# Engineering a nanobody against O67189

The target was the protein with UniProt accession O67189: METTIFQFQKTFFTKPPKERVFVLHGEEQYLIRTFLSKLKEKYGENYTVLWGDEISEEEFYTALSETSIFGGSKEKAVVIYNFGDFLKKLGRKKKEKERLIKVLRNVKSNYVFIVYDAKLQKQELSSEPLKSVASFGGIVVANRLSKERIKQLVLKKFKEKGINVENDALEYLLQLTGYNLMELKLEVEKLIDYASEKKILTLDEVKRVAFSVSENVNVFEFVDLLLLKDYEKALKVLDSLISFGIHPLQIMKILSSYALKLYTLKRLEEKGEDLNKAMESVGIKNNFLKMKFKSYLKANSKEDLKNLILSLQRIDAFSKLYFQDTVQLLRDFLTSRLEREVVKNTSHGG

The starting nanobody, numbered sequentially along its chain, was: QVQLQESGGGLVQPGGSLRLSCAASGFTFSSYDMSWVRQAPGEGREWVSSISDSGGYTYYADSVKGRFTIARDNVKNTLYLLMDSLKSDDTAVYYCAKEDFEWDYSGYFDYWGQGTQVTVSS

Co-folded model of the target and the binder:
């Protein structure tokens, strides 16, 4: 079947379809992220993530068939990232693709979500195994929302909090974020907090609160220090950022973006790709930034970066699910890393 | 102000047909997914059908699949529901609903029409 993410969410969480294997793709990645967040909330410990570039063929097929021993006959949700890289590992042999298609077709107990970070082209969707998945499973597209729809969503969020936003303030916010839903969510939440007592937002207030260029420069210094493992200085810069009123989620956004890019670069290096070309493929074209990222790659192993990404995901989840202070979670993370570095240096004479 | 006005309901015999219309105003109609939702006497609201903003995707509840057809005219800002092979179980008030989403919850309907009564009786 083929459907939109909106329609899929309405049916999956109330009366799920018979199909067990789904491809999620599209330009509006925020909507995919939102669906997966609800999926994780529903399945809890039965929510499993597979990285197609890291998992063996045997582990992949085992994960597709394995059921949870917790909660009796409770099914799992298996989420697969980097599926294209898994396909490259299988090679070009028709028999290997046919085996993969057969395994996917016979998924009975679990739900499987193959997640792409972009909109797939028609030729990609017409190629095996995705062509067969469209037949026995589903293709779920997250199309870009219209600018008018995004504008009305933002207005609705302010209205729900009783906040009157001046039209020029709203238009400025939309243009500056480029109508990006992930950025808009962060900025709108900051502005709601700012205007919680006044109940009005002017253009000057949005310009001051939403996008301070000087605070953004300081965020990049924090990320630099953290990635070079200078945790003591990173803690000091974090405290400065918070005292200047930098939203903690903005810090998390930039750090997560860098960590994911670095992890991707490690993966591409393992495949023998030229590092300069790999950096350009993840949007790092400036020679100064290339030099900085080379330093980050030298300071961090692939496992370090994977553990960093997982820690950031945990901090984000605890902030949302348990209403814990994101700043304190970041401090605890950095303090724990600093303590490990002190012990490590003392033990090695360092 | 968002306004949704349903029309075209009425009394019909089993196996009959009806065409519902919904005139939309106060928003950019072509930017939103639209739905039909029905409510039988003493029952909760039941989703019937949805159509994407462009009209490229249509969706149906199992109870109406193959009998009902959703359509939209983005020039006239009008939503349609063509109902064929009507059954007594289709007796309900039919509402036109504008779809939207929330940051943390999708599939939310934010505006509803007044409804139009469909009665299927022998």
């Amino acid at each position: 079947m083929e459907t939109t993410i909106f329609q899929f969410q309405k049916t999956f969480f109330t009366k799920p379809p018979k199909e067990r294997v789904f491809v999620l793709h599209g330009e509006e990645q925020y909507l995919i992220r939102t669906f997966l967040s609800k999926l994780k909330e529903k399945y809890g410990e039965n929510y499993t993530v597979l990285w197609g570039d890291e998992i063996s063929e045997e582990e992949f097929y085992t994960a597709l068939s394995e059921t949870s021993i917790f909660g009796g006959s409770k099914e799992k949700a298996v989420v697969i990232y980097n599926f294209g890289d898994f396909l490259k590992k299988l090679g070009r042999k028709k028999k290997e693709k046919e085996r993969l298609i057969k395994v996917l077709r016979n998924v009975k107990s679990n739900y499987v979500f193959i997640v792409y970070d972009a909109k797939l082209q028609k030729q990609e969707l017409s190629s095996e195994p995705l062509k067969s998945v469209a037949s026995f499973g589903g293709i779920v597209v997250a199309n870009r929302l219209s600018k008018e729809r995004i504008k009305q969503l933002v207005l609705k969020k302010f209205k729900e909090k009783g906040i009157n936003v001046e039209n020029d303030a709203l238009e400025y916010l939309l243009q500056l974020t480029g109508y990006n839903l992930m950025e808009l969510k962060l900025e709108v939440e900051k502005l709601i907090d700012y205007a919680s007592e006044k109940k009005i937002l002017t253009l000057d207030e949005v310009k001051r609160v939403a996008f301070s260029v000087s605070e953004n420069v300081n965020v990049f210094e924090f990320v630099d220090l953290l990635l070079l493992k200078d945790y003591e200085k990173a803690l000091k810069v974090l405290d400065s950022l918070i005292s200047f009123g930098i939203h903690p989620l903005q810090i998390m956004k930039i750090l997560s973006s860098y960590a994911l890019k670095l992890y991707t670069l490690k993966r591409l290096e393992e495949k023998g790709e030229d590092l300069n070309k790999a950096m350009e493929s993840v949007g790092i074209k400036n020679n100064f930034l290339k030099m900085k990222f080379k330093s980050y790659l030298k300071a961090n192993s692939k496992e370090d970066l994977k553990n960093l990404i997982l820690s950031l995901q945990r901090i984000d989840a605890f902030s949302k699910l348990y209403f814990q202070d994101t700043v304190q979670l970041l401090r605890d993370f950095l303090t724990s890393r600093l303590e490990r570095e002190v012990v490590k240096n003392t033990s090695h004479g360092g | 102000q968002v306004q949704l006005q349903e029309s075209g309901g009425g009394l019909v015999q089993p196996g009959g047909s009806l065409r519902l219309s919904c005139a939309a105003s106060g928003f950019t109609f072509s930017s939103y997914d639209m739905s039909w939702v029905r409510q039988a006497p003493g029952e909760g609201r039941e989703w019937v059908s949805s159509i994407s903003d462009s009209g490229g995707y249509t969706y149906y509840a199992d109870s109406v699949k193959g009998r009902f057809t959703i359509a939209r005219d983005n020039v006239k800002n009008t939503l349609y529901l063509l109902m064929d092979s009507l059954k007594s179980d289709d007796t309900a008030v039919y509402y036109c609903a504008k779809e939207d989403f929330e940051w943390d919850y999708s599939g939310y309907f934010d505006y509803w029409g007044q409804g139009t009564q469909v009665t299927v009786s022998s």

All structures and outcomes here are computed predictions, and none was checked by experiment.

## The CDR3 loop

The first mutant changed the binder's phenylalanine 101 to tyrosine, glutamate 102 to proline and tyrosine 108 to alanine, which had no effect on the poor predicted binding. Neither it nor the starting nanobody could be placed reliably on the target, so there were no contacts to compare. The starting sequence remained the template.

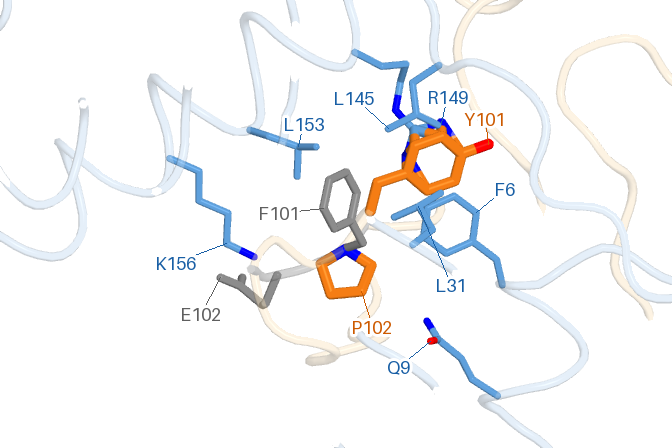
Phenylalanine 101 to tyrosine and glutamate 102 to proline, with old side chains gray, new ones orange, and target residues including Phe6, Arg149 and Leu153 blue. The close-ups each come from a single predicted structure, whose polar contacts are dashed; the text follows the consensus of the predictions, so the two can differ.

The sequence containing only glutamate 102 to tryptophan was predicted to bind just as poorly. Trading the acid for a large aromatic ring still gave no dependable binding mode.

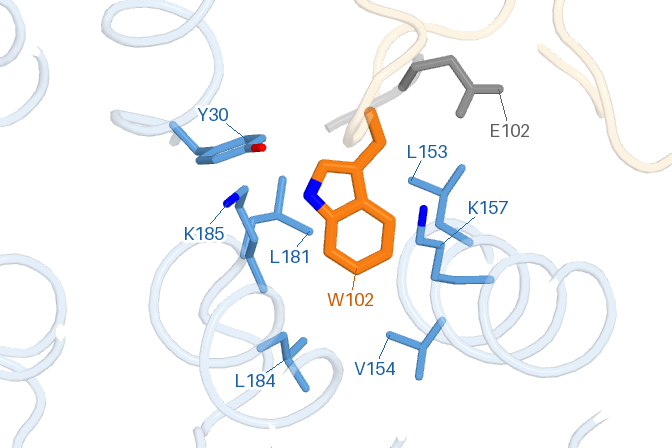
Glutamate 102 to tryptophan, shown with target Tyr30, Leu153 and Leu181.

The mutant with tyrosine 105 to phenylalanine and glycine 107 to alanine was predicted to be strongly affinity-enhancing, and became the template. The nanobody now had a defined position: its Phe105 lay against target Tyr30, Leu31 and Thr34 and made a backbone hydrogen bond to target Gln9, while its Ala107 rested on target Lys10. Removing the hydroxyl probably suited this largely nonpolar patch, and alanine may have stiffened the loop, but neither change was tried alone.

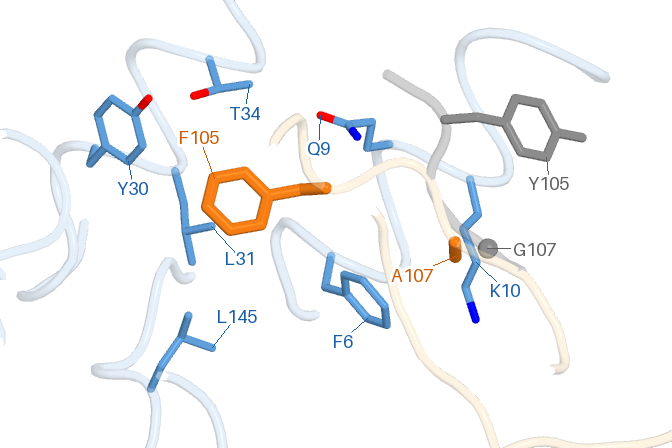
Tyrosine 105 to phenylalanine and glycine 107 to alanine near target Gln9, Lys10, Tyr30 and Leu31, with the old binder overlaid on the new pose.

## Around the CDR3 contacts

Given aspartate 33 to glutamate and glutamate 102 to aspartate, predicted binding stayed about level. Binder position 33, previously unengaged, gained a hydrogen bond to target Thr4. Binder Asp102 formed a salt bridge with target Lys156 but, like the glutamate, sat near the negative charge of target Glu160. The contacts did not explain why these gains brought no benefit, and the template was kept.

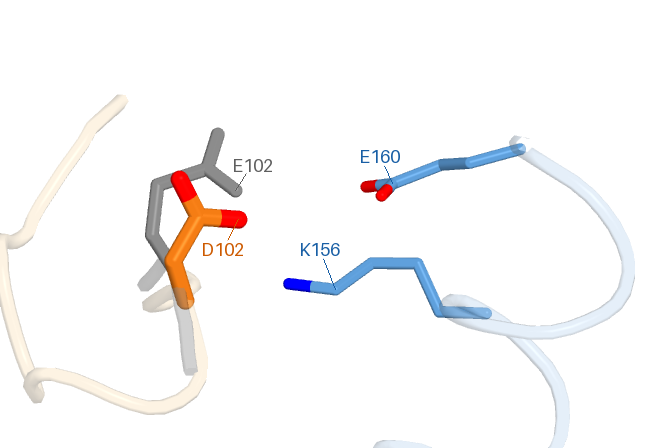
Glutamate 102 to aspartate, with target Lys156 and Glu160.

Modelled binding with alanine 107 to serine roughly held. The binder's alanine had leaned on target Lys10, whereas serine only grazed it, suggesting that this position tolerated either small residue. Alanine stayed in the template.

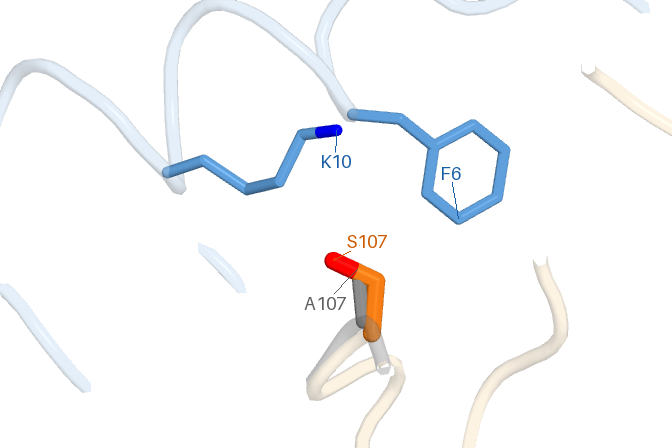
Alanine 107 to serine, beside target Phe6 and Lys10.

## Across the three CDRs

Changing tyrosine 32 to histidine, serine 50 to tyrosine and serine 106 to threonine greatly improved predicted binding, and all three were carried forward. Binder Ser50 had only brushed target Gln7 and Lys10, while the larger Tyr50 settled against target Thr4. Binder His32 made less contact with target Arg149 than tyrosine had, and Thr106 kept the serine's hydrogen bond to target Lys38.

Elsewhere, binder Trp103 gained a hydrogen bond to target Glu189 and Phe105 reached target Leu153, although binder Ser31, Tyr57 and Tyr59 lost hydrogen bonds. Better filling at position 50 and a better seated CDR3 were plausible causes, but no single change could take the credit.

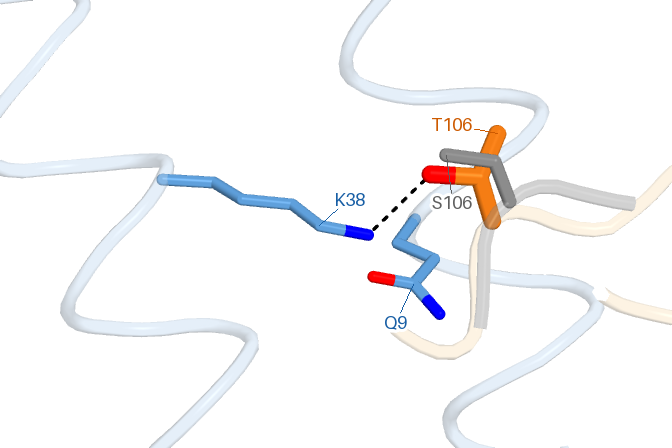
Serine 106 to threonine, with target Gln9 and Lys38.

The sequence containing serine 35 to aspartate, tyrosine 50 to leucine, serine 52 to lysine and phenylalanine 109 to tyrosine was predicted to bind more loosely, and was dropped. Binder Tyr109 kept the contact with target Lys10 and added a hydrogen bond to target Gln7, but Asp35 and Lys52 hardly reached the target, and Leu50 lost the close fit against target Thr4. Binder Phe105 also came away from target Phe6 and Thr34, and Phe101 lost a backbone hydrogen bond to target Lys156. The poorer aromatic packing may have outweighed the polar gain.

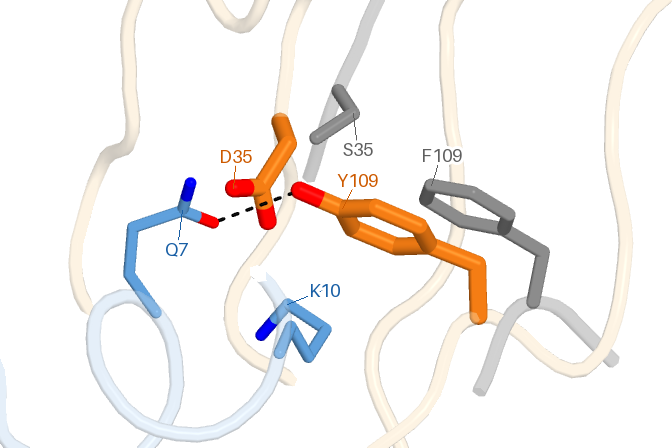
Phenylalanine 109 to tyrosine and serine 35 to aspartate, with target Gln7 and Lys10.

The mutant with serine 31 to methionine, serine 35 to tryptophan and tryptophan 103 to glutamine was computed to be sharply affinity-lowering, with no reliable placement left. In the template, binder Trp103 lay among target Leu153, Val154, Lys157, Lys185 and Val188 and hydrogen-bonded to Glu189, while binder Ser31 and Ser35 made little or no contact. Glutamine can donate a hydrogen bond but cannot replace an indole's broad surface. That made it the likeliest cause, though added bulk at position 35 could also have disturbed the loops.

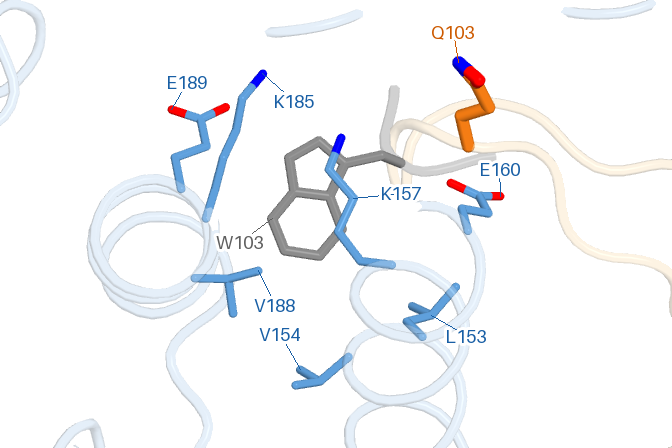
Tryptophan 103 to glutamine, among target Leu153, Lys157, Lys185, Val188 and Glu189.

## The flanks of CDR3 and the framework

Given lysine 98 to arginine, glutamate 102 to aspartate, tyrosine 108 to threonine and tyrosine 111 to histidine, predicted binding rose slightly, making this the template. Binder positions 98 and 111 had no lasting target contact before or after. Target Lys156 lost both the salt bridge it had by then formed with binder Glu102 and its hydrogen bond with binder Tyr108. In exchange, the shorter Asp102 avoided target Glu160, and binder Asp104 paired with target Lys185. Reduced repulsion may have helped; in the earlier, neutral mutant carrying Asp102, that acid had stayed close to Glu160.

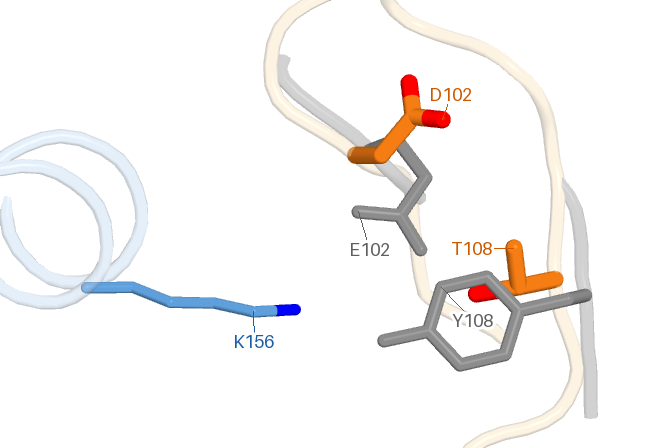
Glutamate 102 to aspartate and tyrosine 108 to threonine, with target Lys156.

Predicted binding with aspartate 62 to arginine, a framework change, held about steady. The aspartate had made no stable contact, whereas arginine lay against target Met1, formed a salt bridge with target Glu19 and hydrogen-bonded to the target backbone at Ser135 and Gly137. Binder Trp47, Asp53 and Tyr57 gained contacts too, but binder Ser31 and His32 let go of target Arg149. Gains on one side apparently offset losses on the other, and the template was unchanged.

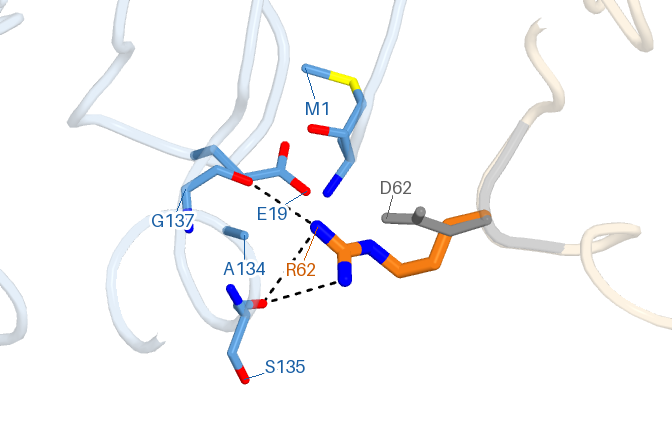
Aspartate 62 to arginine near target Met1, Glu19, Ser135 and Gly137, with the old binder overlaid on the new pose.

## CDR1, CDR2 and their surroundings

Changing histidine 32 to tyrosine and aspartate 33 to glutamate weakened predicted binding. Either ring at binder position 32 rested on target Arg149, and Glu33 turned a glancing contact with that arginine into a salt bridge. However, binder Trp103 lost its hydrogen bond to target Glu189, and Asp104 its salt bridge to target Lys185. A closer grip by CDR1 seemed to come at the expense of CDR3.

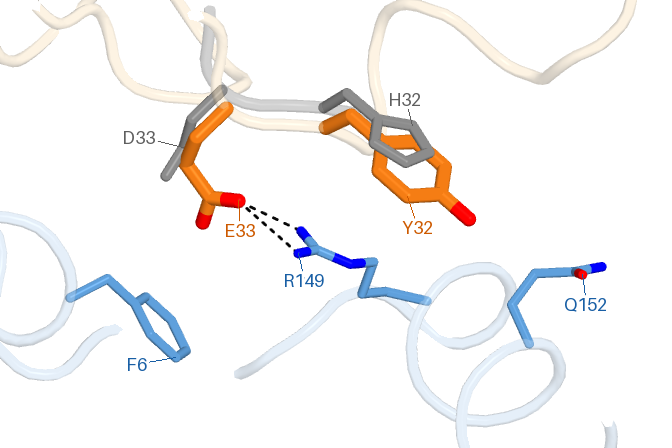
Histidine 32 to tyrosine and aspartate 33 to glutamate, with target Phe6, Arg149 and Gln152.

The sequence containing histidine 32 to tyrosine, aspartate 33 to tyrosine and tyrosine 57 to glutamate, built on the same template, was predicted to bind far more loosely. Both new tyrosines only skimmed target Arg149. Binder Tyr57 had covered target Glu2, Thr3, Thr4 and Val141, whereas Glu57 offered a salt bridge to target Lys119, and binder Tyr50 lost a hydrogen bond to target Thr4. An ion pair was probably a poor substitute for a ring lying across these strands, though the CDR1 changes may have contributed.

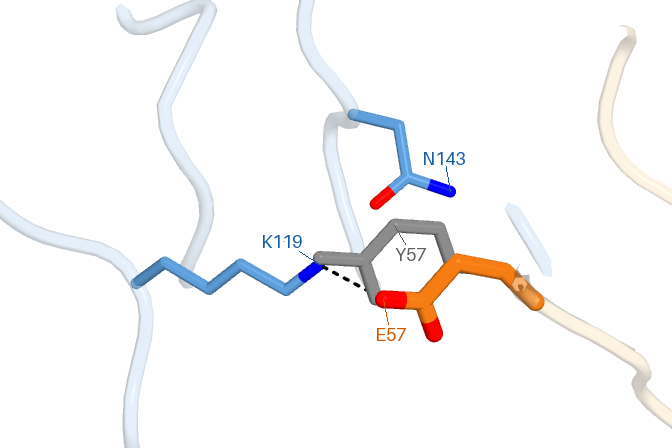
Tyrosine 57 to glutamate near target Lys119 and Asn143, with the old binder overlaid on the new pose.

The mutant with serine 52 to histidine and aspartate 62 to arginine was modelled as affinity-lowering, and was set aside. Binder position 52 swapped a faint contact with target Thr4 for one with target Arg144. Binder Arg62 paired with target Glu19 but lacked the other contacts it had made alone, while binder Ser31 left target Arg149 and Tyr50 lost its hydrogen bond to target Thr4. Since Arg62 alone had been neutral, the bulkier histidine probably upset the fit.

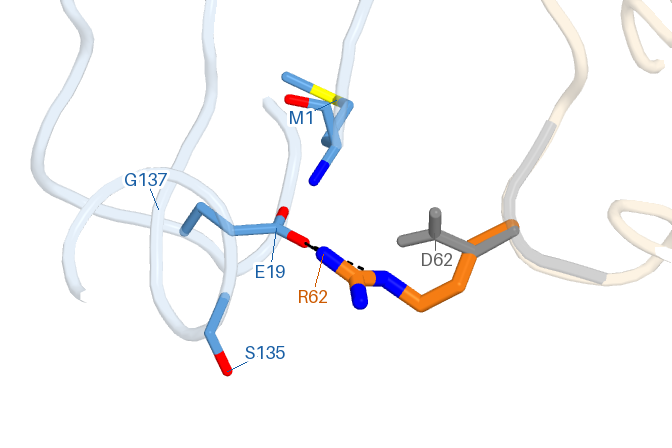
Aspartate 62 to arginine beside target Met1, Glu19, Ser135 and Gly137, with the old binder superposed on the new pose.

Given serine 54 to glutamate, predicted binding dropped slightly, so serine stayed. Neither residue made lasting contact with the target, leaving the small loss unexplained.

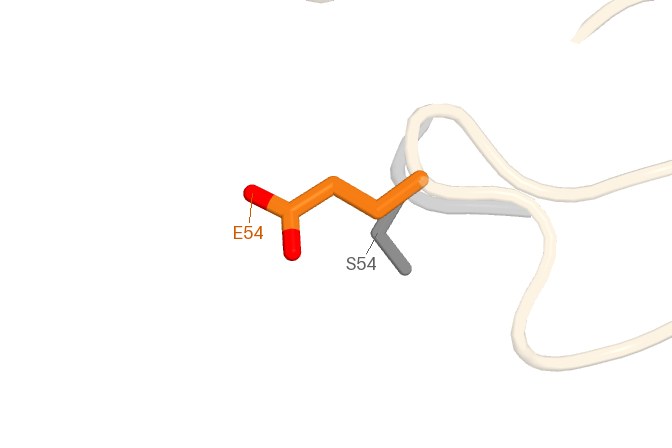
Serine 54 to glutamate, with no target residue near enough to draw.

Predicted binding with aspartate 62 to arginine and threonine 108 to tyrosine improved slightly, and both were kept. Binder Arg62 again engaged target Met1, Glu19, Ser135 and Gly137 as CDR1 released target Arg149. The restored binder Tyr108 lightly touched target Lys10 and Lys156, where threonine had made no steady contact. Comparison with Arg62 alone pointed to the tyrosine as the source of the small gain in this setting.

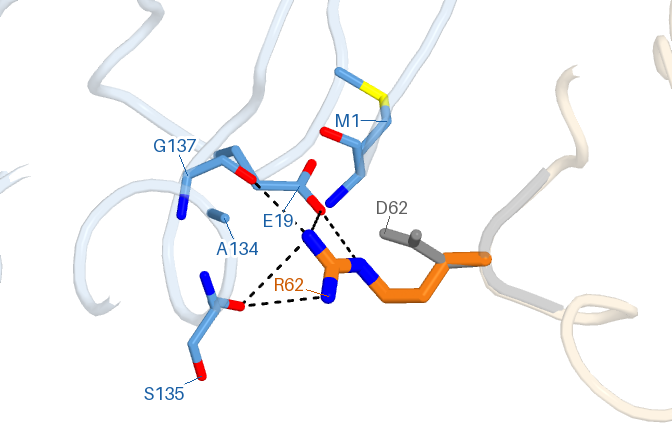
Aspartate 62 to arginine with target Met1, Glu19, Ala134, Ser135 and Gly137, the old binder overlaid on the new pose.

## What this target wants from a binder

That last mutant was the best overall, with a confidently modelled interface and far better predicted binding than the start. It differed from the start by His32, Tyr50, Arg62, Arg98, Asp102, Phe105, Thr106, Ala107 and His111.

Its sequence was: QVQLQESGGGLVQPGGSLRLSCAASGFTFSSHDMSWVRQAPGEGREWVSYISDSGGYTYYARSVKGRFTIARDNVKNTLYLLMDSLKSDDTAVYYCAREDFDWDFTAYFDHWGQGTQVTVSS

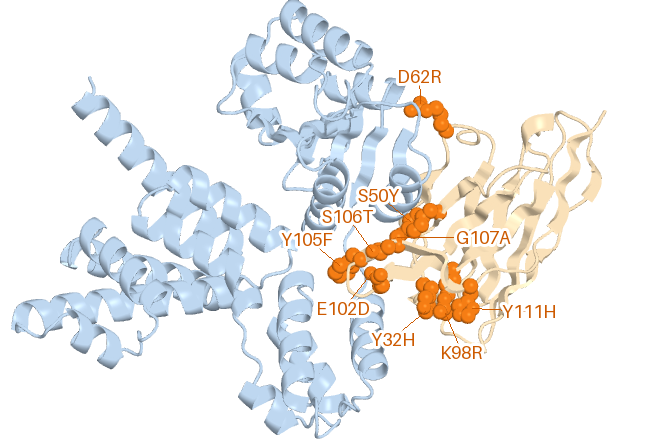
The final complex, with the target pale blue, the binder pale orange and side chains that differ from the start as orange spheres.

The predictions favored an aromatic CDR3 against the target's helices: Phe101 on target Phe6 and Leu153, Trp103 between target Leu153 and Val188, and Phe105 on target Tyr30 and Leu31, with a small alanine or serine at binder position 107. Acids surrounded this core, with binder Glu99 pairing with target Lys10, Asp100 with target Arg149 and Lys156, and Asp104 with target Lys185. On and beside the target's strands, the favored design used tyrosines at binder positions 50, 57 and 59. Arginine suited position 62 but brought no predicted gain alone.

The predictions disfavored combinations that removed the rings at binder positions 50, 57 or 103, enlarged Ser35 or Ser52, or tightened CDR1 while loosening CDR3. A new salt bridge at the edge was no guarantee of better predicted binding, especially when established contacts were lost along the way.